The target is an exosome protein from Caldiarchaeum subterraneum: MLKLVKLTCRTHVYSTENIEKVKKAVKNILGENILPSSKTSLTGHFGDNITVLEYVGENPDQVGEIFKRVVARVGMSVVGVEERGGGGGKLHIRLDKQKAYLGEVAAEDIDPIKLEFTYVGDWREALKWQSIT

The starting binder is an antibody Fv, numbered sequentially along each chain: VH: EVQLVESGGGLVQPGRSLKLSCLASGSTISKSSMKWIRQAPGKGLEWVASISISGSKIYYADTVKGRFTISRDNARNTLYLQMTSLRSEDTALYYCAAVNYRFWYEPKYFWGPGTVVTVSS VL: EIVLTQSPTTMAASPGEKVTLNCLASSSVEYLTWYQQKSGASPKLWIYGTSNLASGVPNRFSGSGSGTSYSLAISSMEAEDVATYYCLHVDSRGRLTFGAGTKLELK

In silico complex, binder last:
């Protein structure tokens, strides 16, 4: 039985971007109940600041609902599966940060909102939740 | 498994234009970001350009910005690189590469064998 | 832009020797990638996420590092390890920075 037990969401905020708009983009994906858990700064080669926003969800009901909503929109074909032997692993999804601000859930691997779900059970059970093309 | 084959390379004079193509087979590229990477004779690898899955996000190396245009035609399963104002330092083997995260956590990088561009008087 | 400096430029090792190749980033990066390129071939993903071996890479290879300093190590050199190794950083905007490469040869 597939169970999603943890979510880590990470995204970069470049110095040219409005951090509050990026936070809004993340809230559009995760909902209101998962708050930022950390904020880390990176400095680029020419002094550019990059802020890394991280959100952590540990309530399986909330995490499971987020996963189902995302997969219903983007399908399982864009989900990266990291299996560990013995019935668990991680599921990786990359979403369009700019479209998320507009309320759209779309796959993108450049400048993404990255979602990492920790799961137990058989990930193939998630195929029943994917969108129909 | 994606197989990539580049074409369109050749010998051209400085200041001229050339358009490279990268045809994919075995799978669609519509779910992959795509890149052009080049290698001058006897030199290391140099990134040239990247294009997102949707085609809406495009980035270029500073050395080619304003002269090269990356584009994709997902219906034809093809990636392009339009090169203009070519210089001798653009002489290189040009690789097409696809990055795919679907079904695998390990990023799958698929490279073609490359097409040679020589810019010489 | 991030600059990756690889050292040494060329290294020769006898079969069975330990090999360490270095990559220094001009600014702190989250992780580093390594490619192997044999003469006449397209590059191959070798190590991703700093320390994870790509599929098919022998266990004698390892990757380590953090911040600005990273390395690729071979615990016991074999003839098939002769190649040029590139370190690589990929940022979230899909921009790639390659080091100049280290050519590993048999002694």
């Amino acid at each position: 039985m597939l169970k999603l037990v943890k979510l880590t969401c990470r995204t970069h905020v470049y110095s040219t971007e409005n951090i509050e708009k990026v936070k809004k983009a993340v809230k559009n994906i995760l909902g209101e109940n998962i708050l930022p858990s950390s904020k880390t700064s990176l400095t680029g080669h020419f002094g550019d600041n990059i802020t890394v926003l991280e959100y952590v969800g540990e309530n399986p009901d909330q995490v499971g609902e987020i996963f189902k909503r995302v997969v219903a929109r983007v399908g399982m074909s864009v989900v990266g599966v990291e299996e560990r032997g013995g019935g668990g692993g991680k599921l990786h999804i990359r979403l369009d940060k700019q479209k998320a601000y507009l309320g759209e859930v779309a796959a993108e691997d450049i400048d993404p909102i990255k979602l990492e779900f920790t799961y137990v059970g058989d990930w193939r059970e998630a195929l029943k939740w994917q969108s129909i093309t | 498994e994606v197989q990539l084959v580049e074409s369109g390379g050749g010998l051209v004079q400085p200041g001229r234009s050339l358009k490279l193509s990268c045809l994919a087979s075995g799978s669609t590229i519509s779910k992959s970001s795509m890149k052009w990477i080049r290698q001058a004779p006897g030199k290391g690898l140099e990134w040239v350009a990247s294009i997102s899955i949707s085609g809406s996000k495009i980035y270029y190396a500073d050395t080619v910005k304003g002269r090269f245009t990356i584009s994709r035609d997902n219906a034809r399963n093809t990636l392009y690189l339009q090169m203009t104002s070519l210089r001798s330092e653009d002489t290189a083997l040009y690789y097409c590469a696809a990055v795919n995260y679907r079904f695998w956590y390990e990023p799958k990088y698929f490279w073609g064998p490359g097409t040679v561009v020589t810019v010489s008087s | 832009e991030i600059v990756l400096t690889q050292s040494p430029t060329t290294m020769a090792a006898s079969p069975g020797e330990k090999v360490t190749l270095n990559c220094l980033a001009s600014s702190s990066v989250e992780y580093l990638t390594w490619y192997q390129q044999k003469s006449g071939a397209s590059p191959k993903l070798w190590i991703y996420g700093t320390s994870n071996l790509a599929s098919g890479v022998p266990n004698r290879f390892s990757g380590s590092g953090s911040g600005t300093s990273y390395s690729l190590a071979i615990s016991s050199m074999e003839a098939e390890d002769v190649a040029t190794y590139y370190c690589l950083h990929v940022d979230s905007r899909g921009r790639l920075t390659f080091g100049a490469g280290t050519k590993l040869e048999l002694k």

The heavy chain gathers around a target loop containing Glu108, Asp109 and Ile110. The light chain meets the strand residues Arg10, His12, Tyr14, Leu42 and His45. All structures and binding effects here come from computation, not experiment.

## Light-chain S92D

Problem: Should light-chain S92D bind worse than the starting design?

Solution: No, it is predicted to bind better. In CDR-L3, Ser92 hydrogen-bonds to the target's His12 and Tyr14 and, backbone to backbone, to Asp111. Aspartate gives up the Tyr14 bond, keeps the others and forms a salt bridge with target Lys114. That charge pairing probably explains the gain. This variant becomes the current lead.

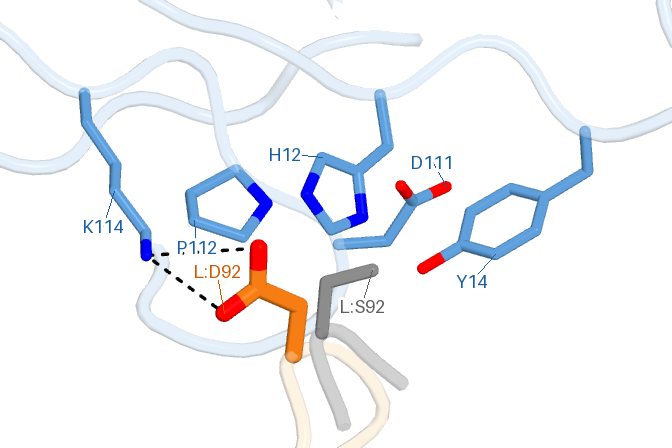
Light-chain S92D near target His12, Tyr14, Asp111 and Lys114, with the old side chain gray, the new orange and the target blue. The close-ups each come from a single predicted structure, whose polar contacts are dashed; some don't hold up in repeat predictions, and the text doesn't count them.

## Heavy-chain R102K

Problem: Does heavy-chain R102K weaken or strengthen binding?

Solution: Neither; predicted binding is steady. Arg102 in CDR-H3 only grazes the target around Gly80 and Val81, as does lysine. Keeping the charge at such a loose contact apparently changes little. Arginine stays.

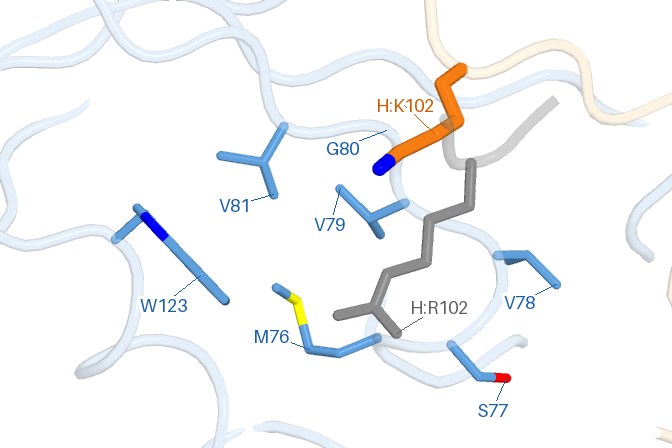
Heavy-chain R102K near target Val79, Gly80 and Val81.

## Heavy-chain S33R

Problem: Would heavy-chain S33R make the binder better?

Solution: Probably not; its predicted binding is far worse. Ser33 in CDR-H1 hydrogen-bonds to target Asp109 through both backbone and side chain, and rests against Ile110. Arginine cannot be placed reliably in the model. Although its charge complements Asp109, it is probably too large here. Serine stays.

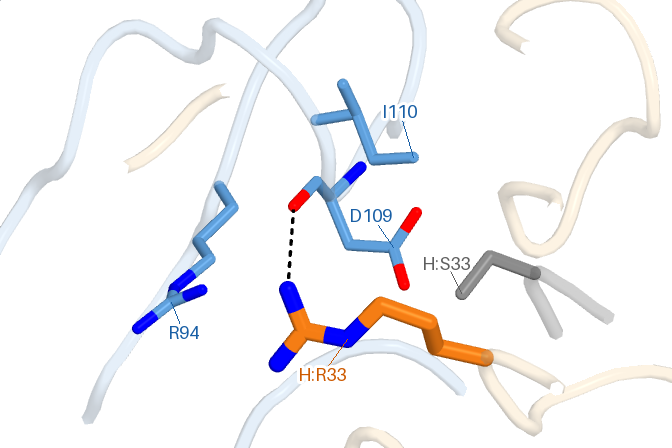
Heavy-chain S33R near target Arg94, Asp109 and Ile110.

## Heavy-chain Y105A

Problem: Characterise the binding outcome of heavy-chain Y105A.

Solution: Predicted binding is essentially unchanged. Tyr105 in CDR-H3 merely brushes target Glu82, and alanine makes no lasting contact, so the ring seems to contribute little in this lead. The substitution is not kept.

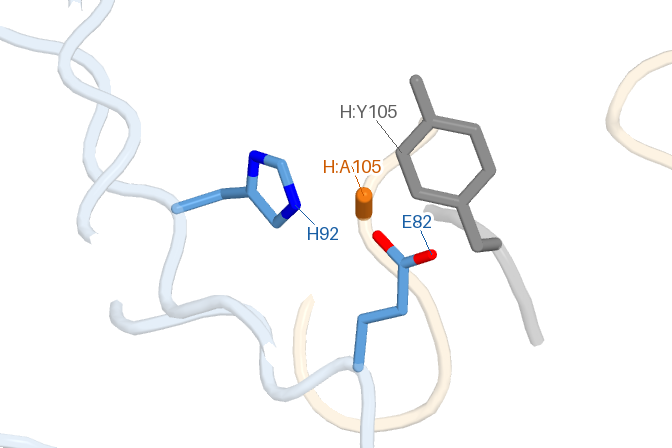
Heavy-chain Y105A near target Glu82 and His92, with the old binder overlaid on the new pose.

## Light-chain R93Y

Problem: Does light-chain R93Y compromise recognition of the target?

Solution: Yes, predicted recognition suffers. Both arginine and tyrosine lie against target Tyr14 from this CDR-L3 position. In the variant, light-chain Asp92 gains a hydrogen bond to Tyr14 but sits close to the like charge of target Asp111. Arginine may help offset this acidic neighbourhood, and it stays.

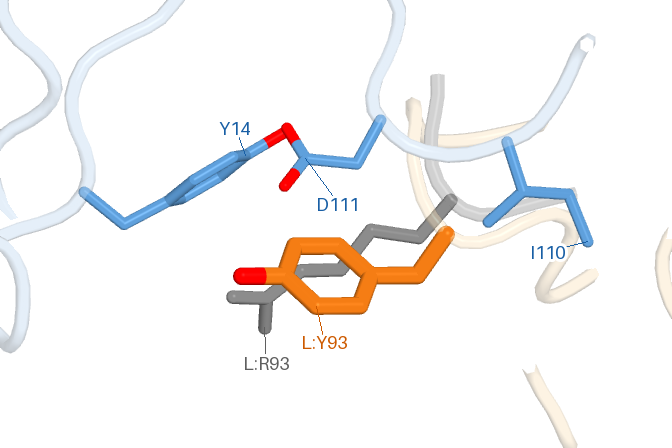
Light-chain R93Y near target Tyr14, Ile110 and Asp111.

## Heavy-chain W104R

Problem: Should heavy-chain W104R bind worse than the current lead?

Solution: No, it is predicted to bind far better. Trp104 in CDR-H3 leans on target Arg94, whereas arginine only skims His92, Arg94, Lys114 and Glu116. Heavy-chain Tyr101 leaves Arg94 to nestle against target Val81 and hydrogen-bond to its backbone, while heavy-chain Ser33 fits more closely against Asp109.

Arginine's own faint contacts hardly explain the gain. Removing the bulky indole may let the loop settle differently. This variant becomes the current lead.

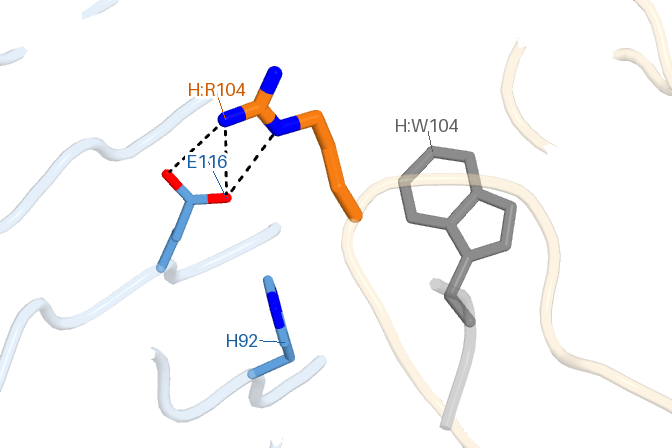
Heavy-chain W104R near target His92 and Glu116, with the old binder overlaid on the new pose.

## Light-chain E30M

Problem: Does light-chain E30M weaken or strengthen binding?

Solution: It greatly weakens predicted binding. Glu30 in CDR-L1 forms a salt bridge with target Arg10 and touches Leu42. Uncharged methionine holds neither contact, and heavy-chain Ser33 loses its backbone bond to Asp109. The charge pair likely anchors this side of the interface, so glutamate stays.

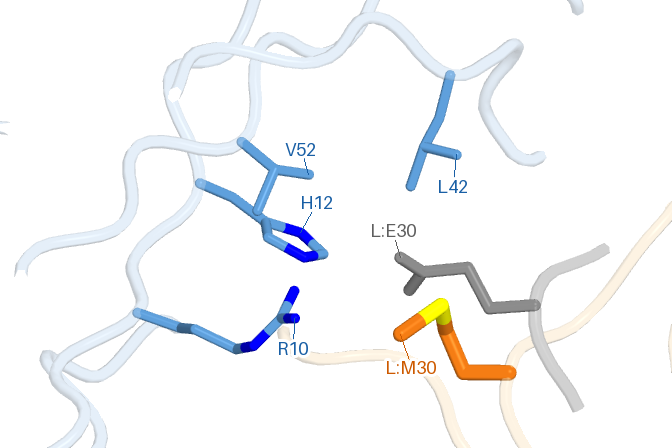
Light-chain E30M near target Arg10 and Leu42.

## Heavy-chain Y105H

Problem: Would heavy-chain Y105H make the binder better?

Solution: Probably not; it looks far worse in the prediction. With heavy-chain Arg104 in place, the backbone of Tyr105 hydrogen-bonds to target Arg94. Histidine loses that bond and only brushes Glu82, and heavy-chain Tyr101 loses its bond to Val81. Alanine was tolerated before W104R, so the rearranged loop may have made this position more sensitive. Tyrosine stays.

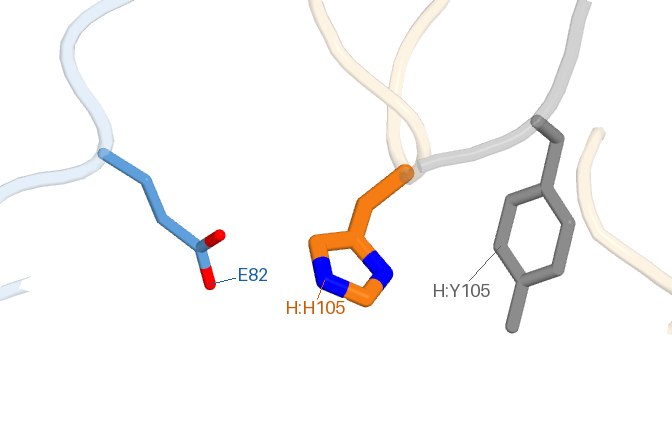
Heavy-chain Y105H near target Glu82, with the old binder overlaid on the new pose.

## Heavy-chain K31W

Problem: Characterise the binding outcome of heavy-chain K31W.

Solution: Predicted binding is severely impaired. Lys31 in CDR-H1 lies against target Val78, and tryptophan reaches Ser77 as well. However, heavy-chain Ser33 loses its close fit with Asp109 and Ile110, and new hydrogen bonds from CDR-H2 to target Glu108 do not compensate. The large ring may push its neighbours out of position. Lysine stays.

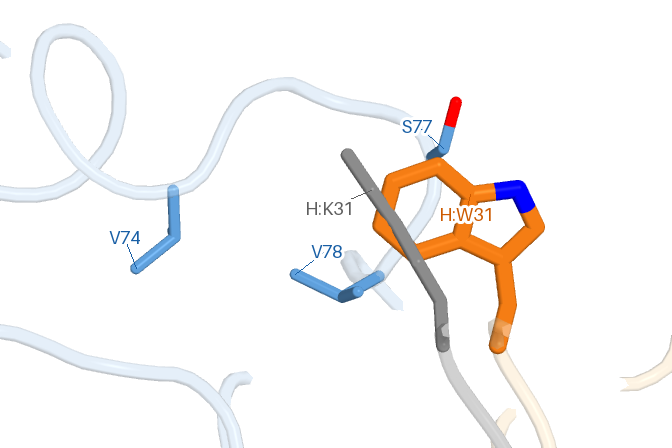
Heavy-chain K31W near target Ser77 and Val78.

## Light-chain H89Q

Problem: Does light-chain H89Q compromise recognition of the target?

Solution: No, predicted recognition is about the same. At this CDR-L3 position, histidine and glutamine both make only glancing contact with target His45. Heavy-chain Arg102 and Pro107 slip from target Val78 and Asp109, respectively, at no evident cost. The current lead stands.

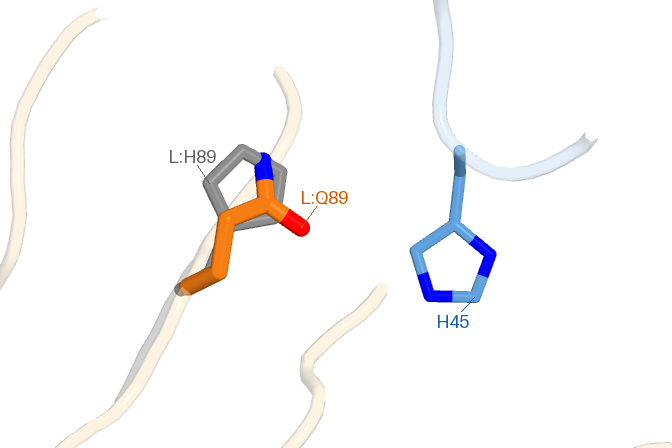
Light-chain H89Q near target His45.

## Light-chain R93Y with heavy-chain Arg104

Problem: Should light-chain R93Y bind worse than the current lead, now that W104R is present?

Solution: Yes, it is expected to bind far worse. Tyrosine again preserves the contact with target Tyr14, but heavy-chain Ser33 loosens against Asp109 and Ile110, and heavy-chain Tyr101 loses its Val81 bond. The local contact does not explain this, though both results fit a need for positive charge near target Asp111. Arginine stays.

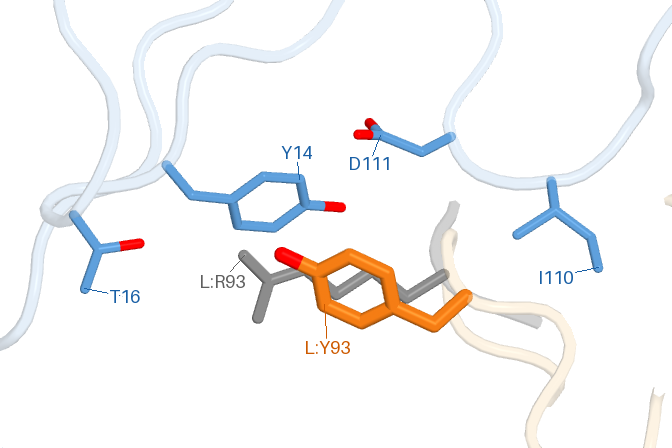
Light-chain R93Y near target Tyr14, Thr16 and Asp111.

## Light-chain D91L

Problem: Does light-chain D91L weaken or strengthen binding?

Solution: It sharply weakens predicted binding. Asp91 in CDR-L3 sits against target His45, while leucine finds no stable partner. The bond from heavy-chain Tyr101 to Val81 also disappears. A short acidic side chain probably suits this polar spot better than a hydrophobic one. Aspartate stays.

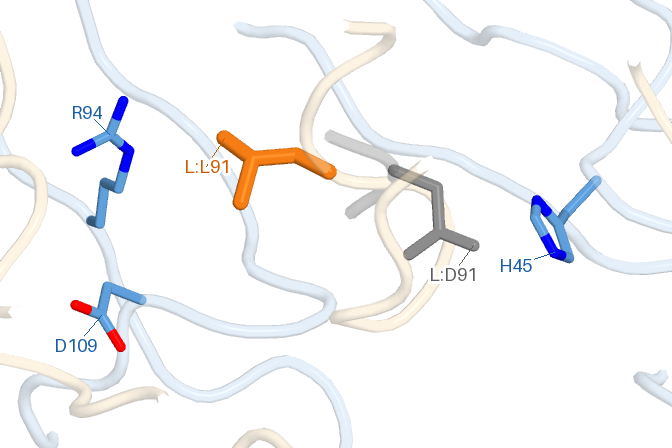
Light-chain D91L near target His45, Arg94 and Asp109.

## Heavy-chain S50A

Problem: Would heavy-chain S50A make the binder better?

Solution: Probably not; predicted binding looks unchanged. Serine and alanine at this CDR-H2 position both just reach target Ile110, so the hydroxyl appears dispensable. A new hydrogen bond from heavy-chain Lys31 to target Ser77 brings no clear benefit. The current lead stands.

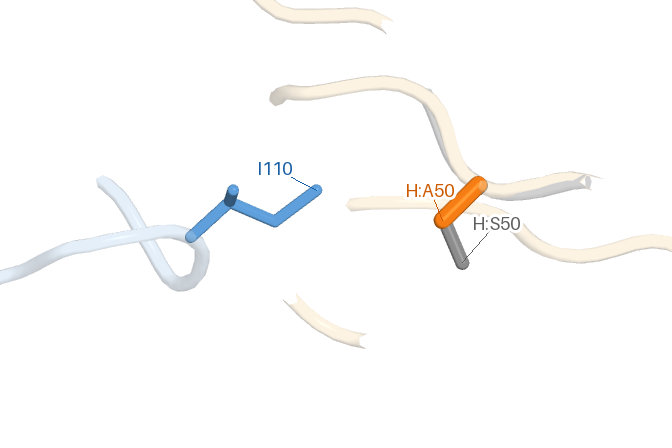
Heavy-chain S50A near target Ile110.

## Heavy-chain Y105W

Problem: Characterise the binding outcome of heavy-chain Y105W.

Solution: Predicted binding is strongly impaired. Tryptophan keeps the backbone bond to target Arg94, spreads across Lys114, Leu115 and Glu116, and hydrogen-bonds to Glu116. Yet heavy-chain Ser33 loses its backbone bond to Asp109, and heavy-chain Tyr101 its bond to Val81. As with histidine, disturbing the arrangement that follows W104R may be the cost. Tyrosine stays.

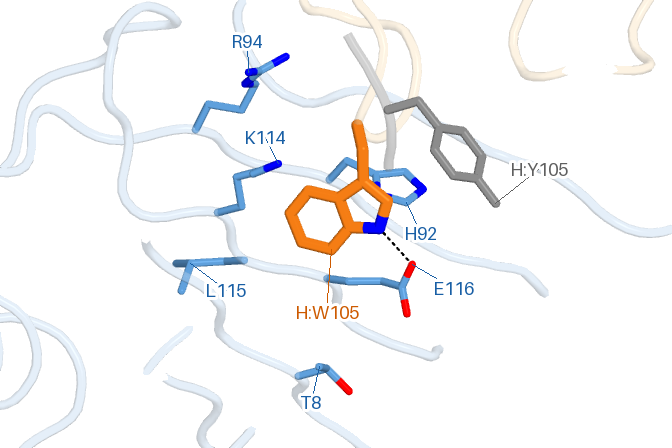
Heavy-chain Y105W near target Arg94, Lys114, Leu115 and Glu116.

## What the predictions favor

The best design combines light-chain S92D with heavy-chain W104R and is predicted to bind far better than the start: VH: EVQLVESGGGLVQPGRSLKLSCLASGSTISKSSMKWIRQAPGKGLEWVASISISGSKIYYADTVKGRFTISRDNARNTLYLQMTSLRSEDTALYYCAAVNYRFRYEPKYFWGPGTVVTVSS VL: EIVLTQSPTTMAASPGEKVTLNCLASSSVEYLTWYQQKSGASPKLWIYGTSNLASGVPNRFSGSGSGTSYSLAISSMEAEDVATYYCLHVDDRGRLTFGAGTKLELK

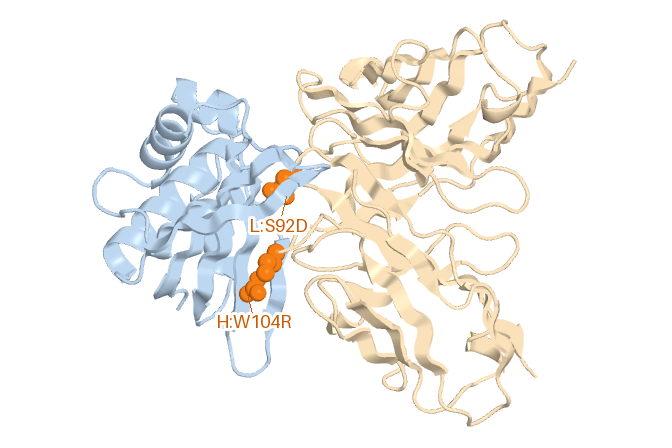
The final complex, with the target pale blue, the binder pale orange and the substituted side chains as orange spheres.

On the light chain, the predictions favor acidic residues at 30, 91 and 92, facing target Arg10, His45 and Lys114, respectively, and arginine at 93 beside Tyr14.

On the heavy chain, they favor a small serine at 33 against target Asp109, lysine over tryptophan at 31, arginine over tryptophan at 104, and tyrosine alongside it at 105. In the final model, Tyr101 holds target Val81, and Arg102 pairs with Asp109, a bridge absent when lysine was tried there. Ser52, Ile53, Lys57 and Tyr59 cradle the target's Glu108 to Ile110 loop, with Lys57 also pairing with Asp96, though none of these four was varied.

Modest changes at heavy-chain 50 and light-chain 89 appear tolerated. The predictions argue against replacing the light chain's charged contacts with hydrophobic or aromatic residues, and against adding bulk that gains local contact while loosening the hold on target Asp109, Ile110 and Val81.